Interviewer: The target is the YubB ferredoxin-like domain-containing protein from Bacteroidota.

Its sequence is: MADWCYNNVLFEGEYLLILQIKELFVLMAEKEKQEKKGQLPDWIKADEGYFFDICWDECDTLTYQTKYRPNINRLAEIANEYDCHFECQYEELANGRYGKATYIEGIFEHIYLEAKDFQKIHFDENTDQYHFEGETYESQNDLLEMMLERKITGLMNNNQNPPS

The starting minibinder is: DLLDEVLKFKDKEEKIEFLMNYYREEFKEYKKSLKEKKIDISNYSERELELIYIFMQMLKLAREYAKRGKKEKARQVKSIIREIYEVMKE

Here is the predicted structure of the unmutated complex.
């Protein structure tokens, strides 16, 4: 578990092209079950960024695991092949990885929580609660999600009003 | 509110019929855009494309509610998405 990065992906674009991506991942999921190893599309020439535990659900959310870190480059290769875009949220908490990468209309953005962000969280072992800025949270994921969204919103506001 | 209108129906076929009627004109424009993009639709019936289109619209709606922090409304739209998906699978 400490070595696995969990990825949650939504593809965007022309939906009939997204269905072709779905077919690719469904075939990869079946091939993973048969071969019992990580998968790449046959046309990607790489020796890292393999997809594990591949699932495409009924709401078109793609989930999978990767070793250590998100495989954003592999996602970009797939999205470009099908002329589509994506949003990927990932987490690997044992090594302090929590972030979001988007590739939309040729614009790539990658925003993530840094060591200084994690240092602001205090876990109380007596109550099993997380403390952040004077508030308490029972769910670490809810807290991290909120922290990431604040960071994204803060960067968007700074980009819109850079000089004061 | 579209979500409020759809939720007046308990039966999934009635919800789907309502959505197809609601999106009828947008669906016609969608079909024209597919031809302009030269996307092959020969493997899809008219009904299949209509189901795909309303599925697309509900995905967009769920994502908009989630982005605005409306988690309960997003969950309600996802329930509609599951019903459409069931019909798409026959």
């Amino acid at each position: 578990m400490a070595d696995w990065c969990y990825n949650n992906v939504l593809f965007e674009g022309e939906y009939l092209l997204i269905l072709q991506i779905k077919e690719l991942f469904v075939l990869m999921a079946e091939k993973e079950k048969q071969e019992k190893k990580g998968q790449l599309p046959d046309w990607i020439k790489a020796d890292e960024g393999y997809f594990f535990d591949i699932c495409w659900d009924e709401c078109d959310t793609l989930t999978y695991q990767t070793k250590y870190r998100p495989n954003i480059n592999r996602l970009a290769e797939i999205a470009n092949e099908y002329d589509c875009h994506f949003e990927c949220q990932y987490e690997e908490l044992a090594n302090g990885r929590y972030g979001k990468a988007t590739y939309i209309e040729g614009i790539f953005e990658h925003i993530y929580l840094e060591a200084k962000d994690f240092q602001k969280i205090h876990f109380d072992e007596n109550t099993d609660q997380y403390h952040f800025e004077g508030e308490t949270y029972e769910s670490q994921n809810d807290l991290l999600e909120m922290m990431l969204e604040r960071k994204i919103t803060g960067l968007m506001n700074n980009n819109q009003n850079p000089p004061s | 509110d579209l979500l409020d209108e759809v939720l007046k129906f308990k039966d999934k076929e009635e919800k789907i019929e309502f959505l197809m009627n609601y999106y009828r004109e947008e669906f016609k424009e969608y079909k024209k855009s597919l031809k302009e993009k030269k996307i092959d639709i020969s493997n899809y019936s008219e009904r299949e494309l209509e189901l795909i289109y309303i599925f697309m619209q509900m995905l967009k709606l769920a994502r908009e509610y989630a982005k605005r922090g409306k988690k309960e409304k997003a969950r309600q739209v996802k329930s509609i998405i599951r019903e459409i998906y069931e019909v798409m699978k026959e």

Designer: All structures and outcomes here are computed predictions, with no binding measured.

Interviewer: What do L34M and R82F do to the starting binder?

Designer: That candidate ranks far lower. Binder Leu34, in helix 2, rests against target Glu14 and Leu16, while binder Arg82, in helix 4, only grazes target Glu58. With a flexible methionine and an uncharged ring in their places, the binder has no reliable placement, so I can't describe the new contacts. The starting design remains our template.

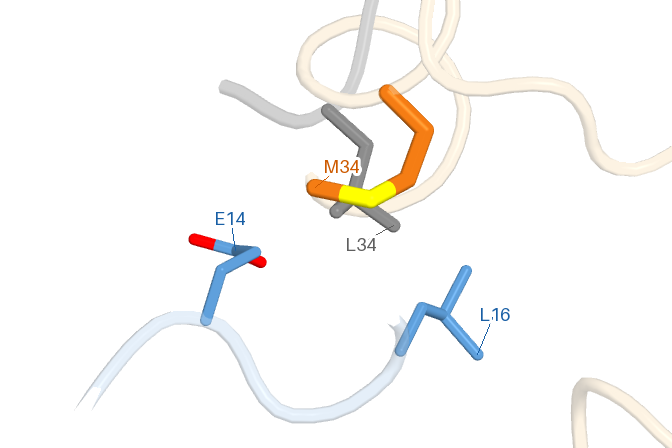
L34M beside target Glu14 and Leu16, with the old side chain gray, the new one orange and target residues blue. Only one of the repeated predictions is pictured each time, with dashes for its possible hydrogen bonds; a bond that most other predictions lack is treated as absent in the text.

Interviewer: How about M56Q with L59F, both in helix 3?

Designer: The pair is expected to reduce affinity. Binder Gln56 keeps methionine's contact with target Tyr15 and adds a hydrogen bond to its backbone. But binder Phe59 only skims target Cys59 and Asp60, where leucine sat snugly. Elsewhere, binder Arg63 gains a salt bridge to target Glu12, binder Lys37 loses its bridge to target Glu14, and binder Lys78 leaves target Cys59. The losses may outweigh the new polar bonds.

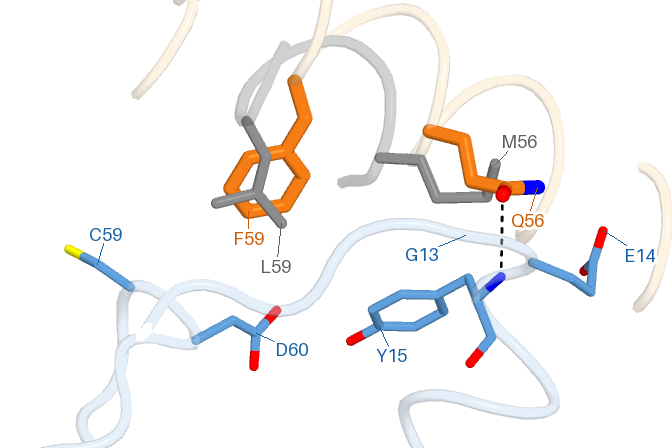
M56Q and L59F with target Glu14, Tyr15, Cys59 and Asp60.

Interviewer: And R63M, K78E and I81V together?

Designer: They give a much poorer predicted binder. In the template, binder Arg63 lies against target Leu10, and binder Lys78 and Ile81 against target Cys59. The candidate has no dependable bound structure. A glutamate near the target's acidic Glu58 and Asp60 could be repelled, though that substitution isn't isolated.

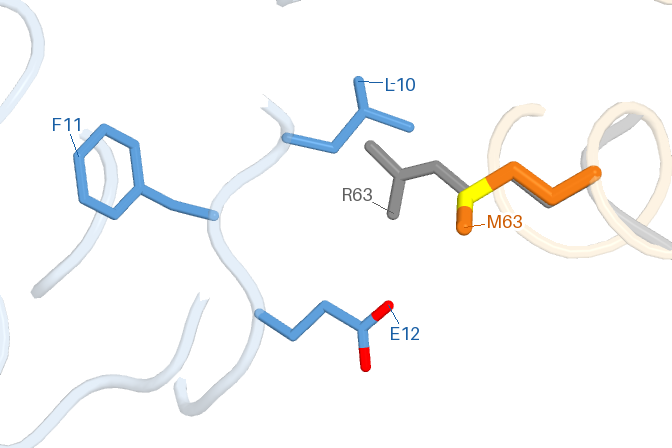
R63M, overlaid on the template's pose, near target Leu10, Phe11 and Glu12.

Interviewer: What comes of the aromatic swaps Y30W, Y44W and Y85F?

Designer: The candidate ranks about the same, so the template stays. In the binder's loop, Trp44 covers target Leu16 as tyrosine did and also reaches target Leu19. However, binder Trp30 gives up the hydrogen bond to target Glu14, and binder Phe85 trades packing against target Glu58 for a glancing contact with target Lys22. Gains and losses may cancel.

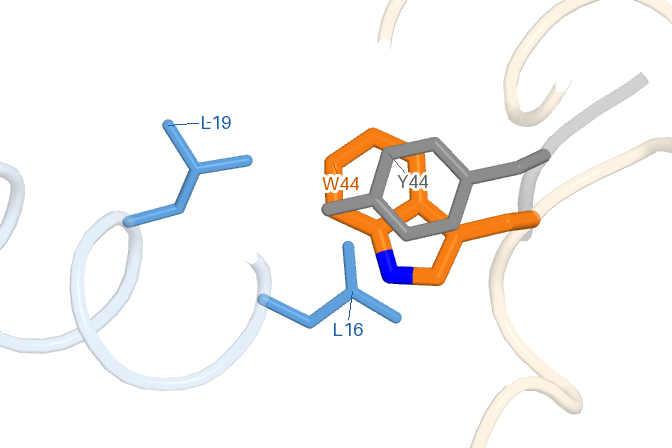
Y44W next to target Leu16 and Leu19.

Interviewer: What about I39K, I41V and L59A?

Designer: These are predicted to destabilize the complex severely, leaving its geometry uncertain. The binder's loop residue Ile39 sits against target Glu14 and Leu16, with binder Ile41 brushing the latter, and binder Leu59 covers target Cys59 and Asp60. Adding a charge and shortening the other side chains plausibly erodes hydrophobic packing at both patches.

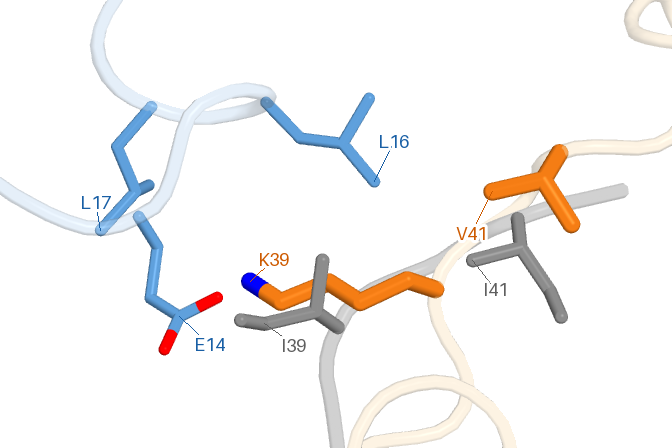
I39K and I41V alongside target Glu14, Leu16 and Leu17.

Interviewer: How does a candidate with Y30F, F55Y and R63Q fare?

Designer: It is expected to be a much weaker binder. Binder Phe30 lacks the hydroxyl that bonded to target Glu14. Binder Tyr55 adds one to a ring that lay against target Tyr15 and Asp60, and binder Gln63 shortens the side chain that reached target Leu10. No trustworthy arrangement emerges to show which matters most.

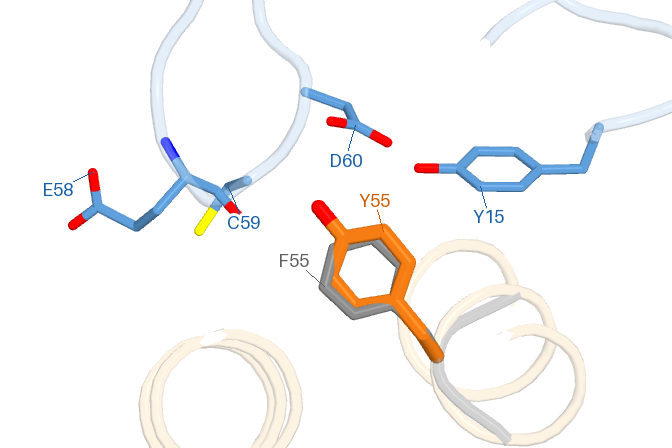
F55Y, superimposed on the template's pose, with target Tyr15, Glu58, Cys59 and Asp60.

Interviewer: Suppose the substitutions are L34Y, F55L and R82Q?

Designer: That set ranks far lower, with no settled position on the target. Tyrosine may be too bulky where binder Leu34 met target Glu14 and Leu16, and leucine may fill binder Phe55's space beside target Tyr15 poorly. Binder Gln82 also removes a positive charge near target Glu58.

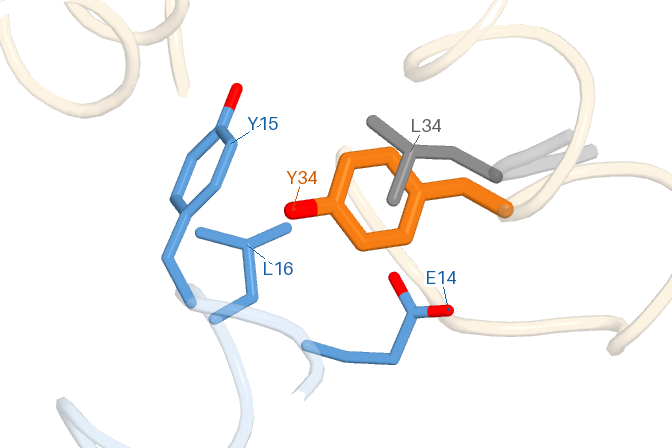
L34Y with target Glu14, Tyr15 and Leu16.

Interviewer: And L34K paired with I41L?

Designer: The pair is expected to reduce affinity sharply, and the new contacts can't be established. Binder Ile41 had little contact with target Leu16, whereas binder Leu34 nestled against it and target Glu14. Methionine, tyrosine and lysine at binder position 34 all accompany large drops. That suggests leucine's compact, nonpolar shape suits the site, though each came with other substitutions.

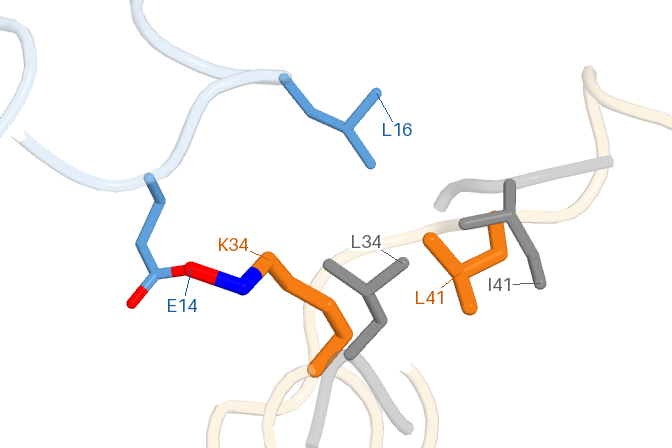
L34K and I41L near target Glu14 and Leu16.

Interviewer: What happens with N43K and I81V?

Designer: This is a better predicted binder, and it becomes the template. Binder Val81 still meets target Cys59, and neither asparagine nor lysine at binder position 43 holds a consistent contact here. Around them, binder Lys78 gains a salt bridge to target Asp60, and binder Tyr85 hydrogen-bonds to the backbone of target Glu58. Contact with target Cys59 passes from binder Leu59 to binder Phe55. The smaller valine may let helix 4 settle differently, or the added charge may suit this acidic target. I81V also appeared in a much poorer candidate, so its company matters.

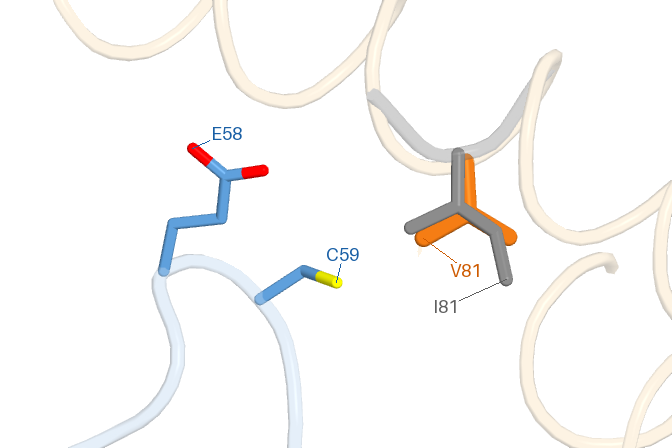
I81V beside target Glu58 and Cys59.

Interviewer: On that template, what do I41P, F55H and R63E do?

Designer: They are predicted to destabilize the complex greatly. Binder His55 exchanges phenylalanine's packing for hydrogen bonds to target Tyr15 and the backbone of target Glu58, while binder Leu59 picks up target Tyr15 and Cys59. Binder Pro41 stays peripheral. But binder Glu63 lets go of target Leu10, and the newly gained bonds from binder Lys78 and Tyr85 disappear. Those losses, or the extra negative charge, may dominate.

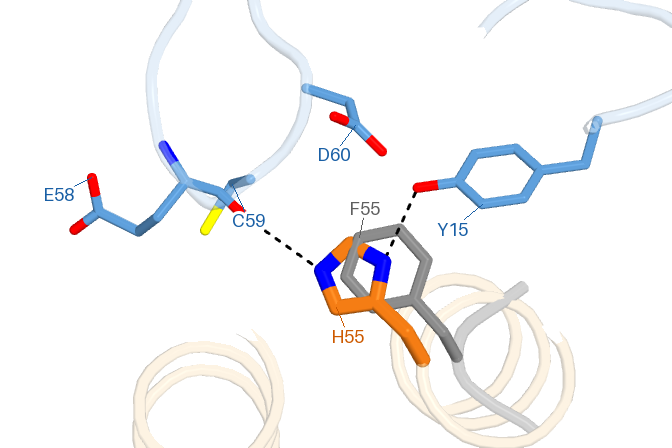
F55H among target Tyr15, Glu58, Cys59 and Asp60.

Interviewer: Where does the combination of I52E, R63K and K78R land?

Designer: It ranks far lower, without a clear binding mode. Binder Ile52 lay against target Tyr15 and Leu16, where burying a carboxylate would probably be costly. The other substitutions keep their charge but reshape binder side chains that met target Leu10, Cys59 and Asp60, so they may contribute too.

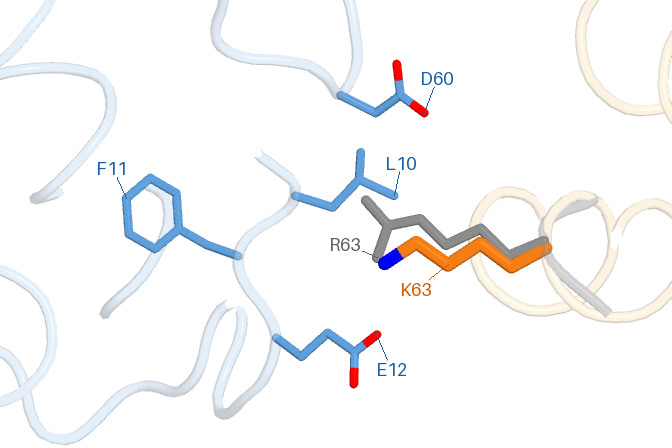
R63K, placed on the template's pose, with target Leu10, Glu12 and Asp60.

Interviewer: What about introducing leucines, with Y30L and R82L?

Designer: The result is expected to be a far weaker binder. In this template, binder Tyr30 both contacts and hydrogen-bonds to target Glu14, and binder Arg82 forms a salt bridge with target Glu58. Leucine can supply neither polar interaction, which may be why no convincing complex is predicted.

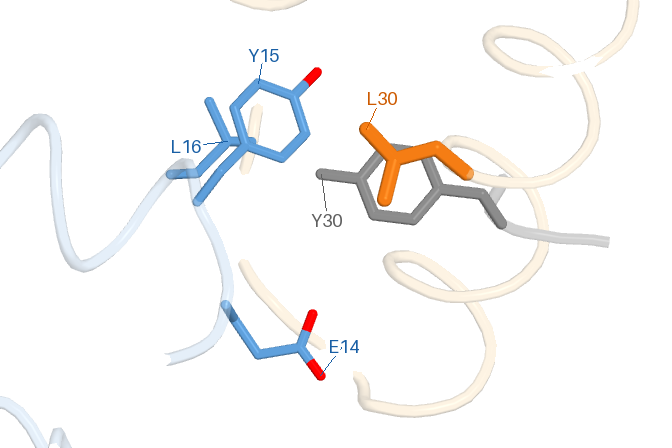
Y30L near target Glu14, Tyr15 and Leu16.

Interviewer: And K37N, I39F and R82P?

Designer: That candidate ranks lower. Binder Asn37 loses lysine's faint contact with target Glu14. Binder Phe39 keeps that glutamate but shifts from target Leu16 to Leu17. Binder Pro82 leans on target Glu58 and Cys59 in place of the salt bridge, and proline may strain the helix. Binder Phe55 moves from target Cys59 to Asp60 as binder Leu59 regains the cysteine, while binder Lys78 and Tyr85 lose their bonds to target Asp60 and Glu58.

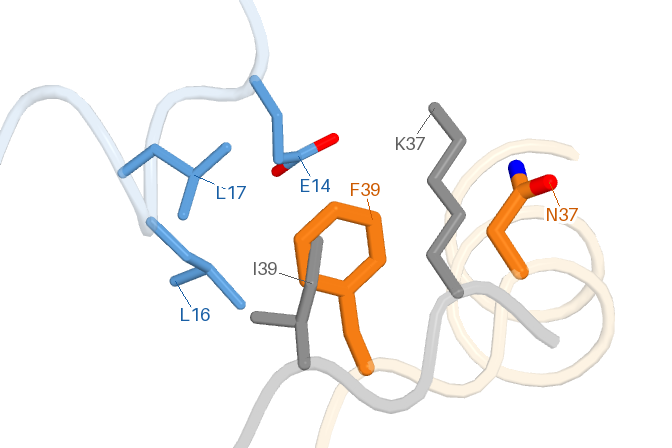
I39F and K37N with target Glu14, Leu16 and Leu17.

Interviewer: How do M56F, L59H and R63L turn out?

Designer: They make a much poorer predicted binder, whose placement is unresolved. Binder Met56, Leu59 and Arg63 line one face of helix 3, meeting target Tyr15, Asp60 and Leu10 respectively. Rigid rings may fit that face less well than the aliphatic chains they replace.

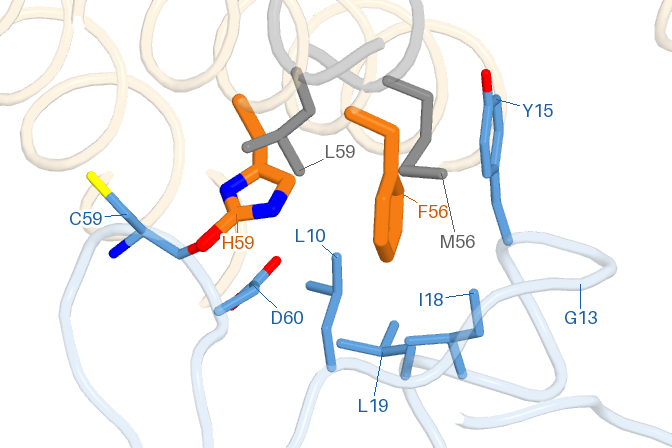
L59H and M56F amid target Leu10, Tyr15, Cys59 and Asp60.

Interviewer: What is the effect of I39T, Y44V and K78R?

Designer: They are expected to reduce affinity substantially. Binder Ile39 and Tyr44 both cover target Leu16, and smaller residues could leave it exposed. Arginine might also fail to reproduce binder Lys78's fit against target Cys59 and Asp60. The modelled complex is too uncertain to check either idea.

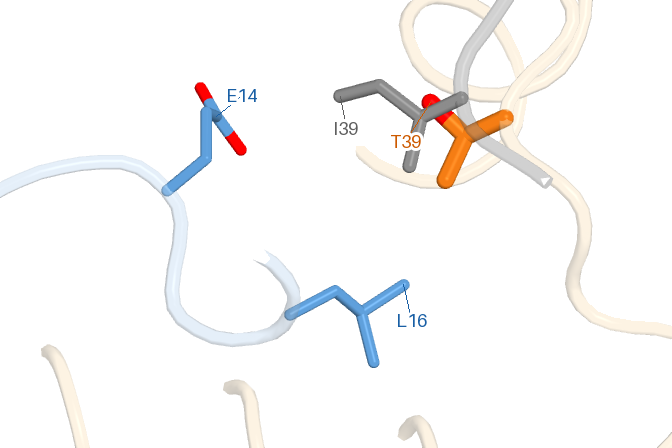
I39T beside target Glu14 and Leu16.

Interviewer: And Y44Q, I52L and Y85M?

Designer: This candidate ranks far lower and finds no well-defined orientation. Binder Tyr85 hydrogen-bonded to target Lys22 and the backbone of target Glu58, which methionine can't replicate. Binder Gln44 removes a ring from target Leu16, and binder Leu52 alters the branching against target Tyr15 and Leu16. Any of these could matter.

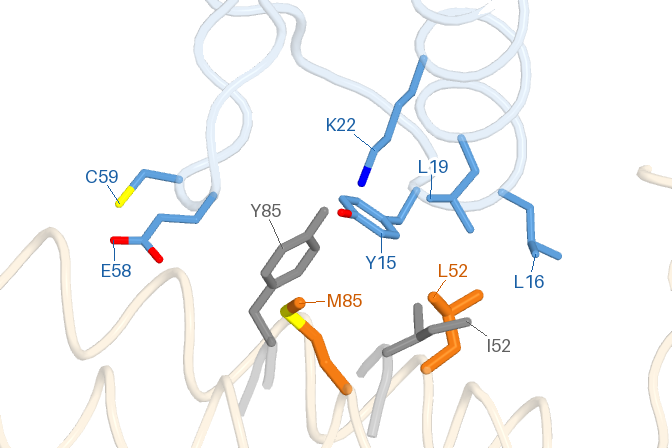
I52L and Y85M with target Tyr15, Leu16, Lys22 and Glu58.

Interviewer: What do R24K, F55K and Y85H give?

Designer: Together they are predicted to stabilize the complex, and all are carried forward. Where phenylalanine lay against target Tyr15 and Cys59, binder Lys55 makes a salt bridge to target Asp60 and a hydrogen bond to the backbone of target Glu58. Binder Leu59 takes over the vacated packing. Binder His85 stays against target Glu58 without tyrosine's hydrogen bonds, and binder position 24 has no lasting contact before or after.

There are likely costs, since binder Lys55 sits near the positive target Lys22 and binder Lys78 loses its salt bridge. I infer that the new bonds and repacking more than compensate, but no substitution can take sole credit.

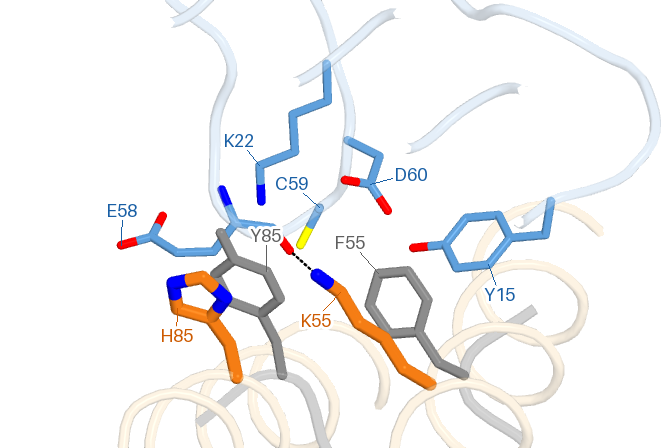
F55K and Y85H with target Tyr15, Lys22, Glu58, Cys59 and Asp60.

Interviewer: Which design is best overall?

Designer: The one carrying R24K, N43K, F55K, I81V and Y85H. It ranks far higher than the start, and its interface is predicted with confidence. In it, binder Lys43 also forms a salt bridge with target Glu23.

Its sequence is: DLLDEVLKFKDKEEKIEFLMNYYKEEFKEYKKSLKEKKIDISKYSERELELIYIKMQMLKLAREYAKRGKKEKARQVKSIVREIHEVMKE

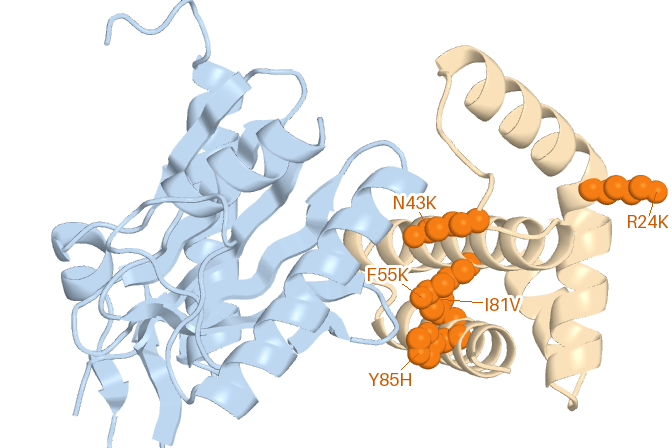
The whole final complex, with the target pale blue, the binder pale orange and side chains that differ from the start as orange spheres.

Interviewer: So what does this target want from a binder?

Designer: The predictions favor hydrophobic cover over target Tyr15, Leu16 and Leu19, supplied by binder Leu34, Ile39, Tyr44, Ile52, Met56 and Leu59. Tryptophan appears tolerable at binder position 44. Against target Glu58 and Cys59, they favor a small nonpolar residue at binder position 81 and a ring at 85.

Around that packing, they favor positive charges and hydrogen-bond donors facing the target's acids: binder Tyr30 and Lys37 for target Glu14, binder Lys43 for target Glu23, and binder Lys55 for target Asp60.

They argue against charges at binder positions 34, 39 and 52, and against rings at 34, 39, 56 and 59. Every candidate replacing binder Arg63, Lys78 or Arg82 also ranks lower, although neither arginine is among the final contacts. Because the substitutions always come in groups, these preferences are inferred from combinations.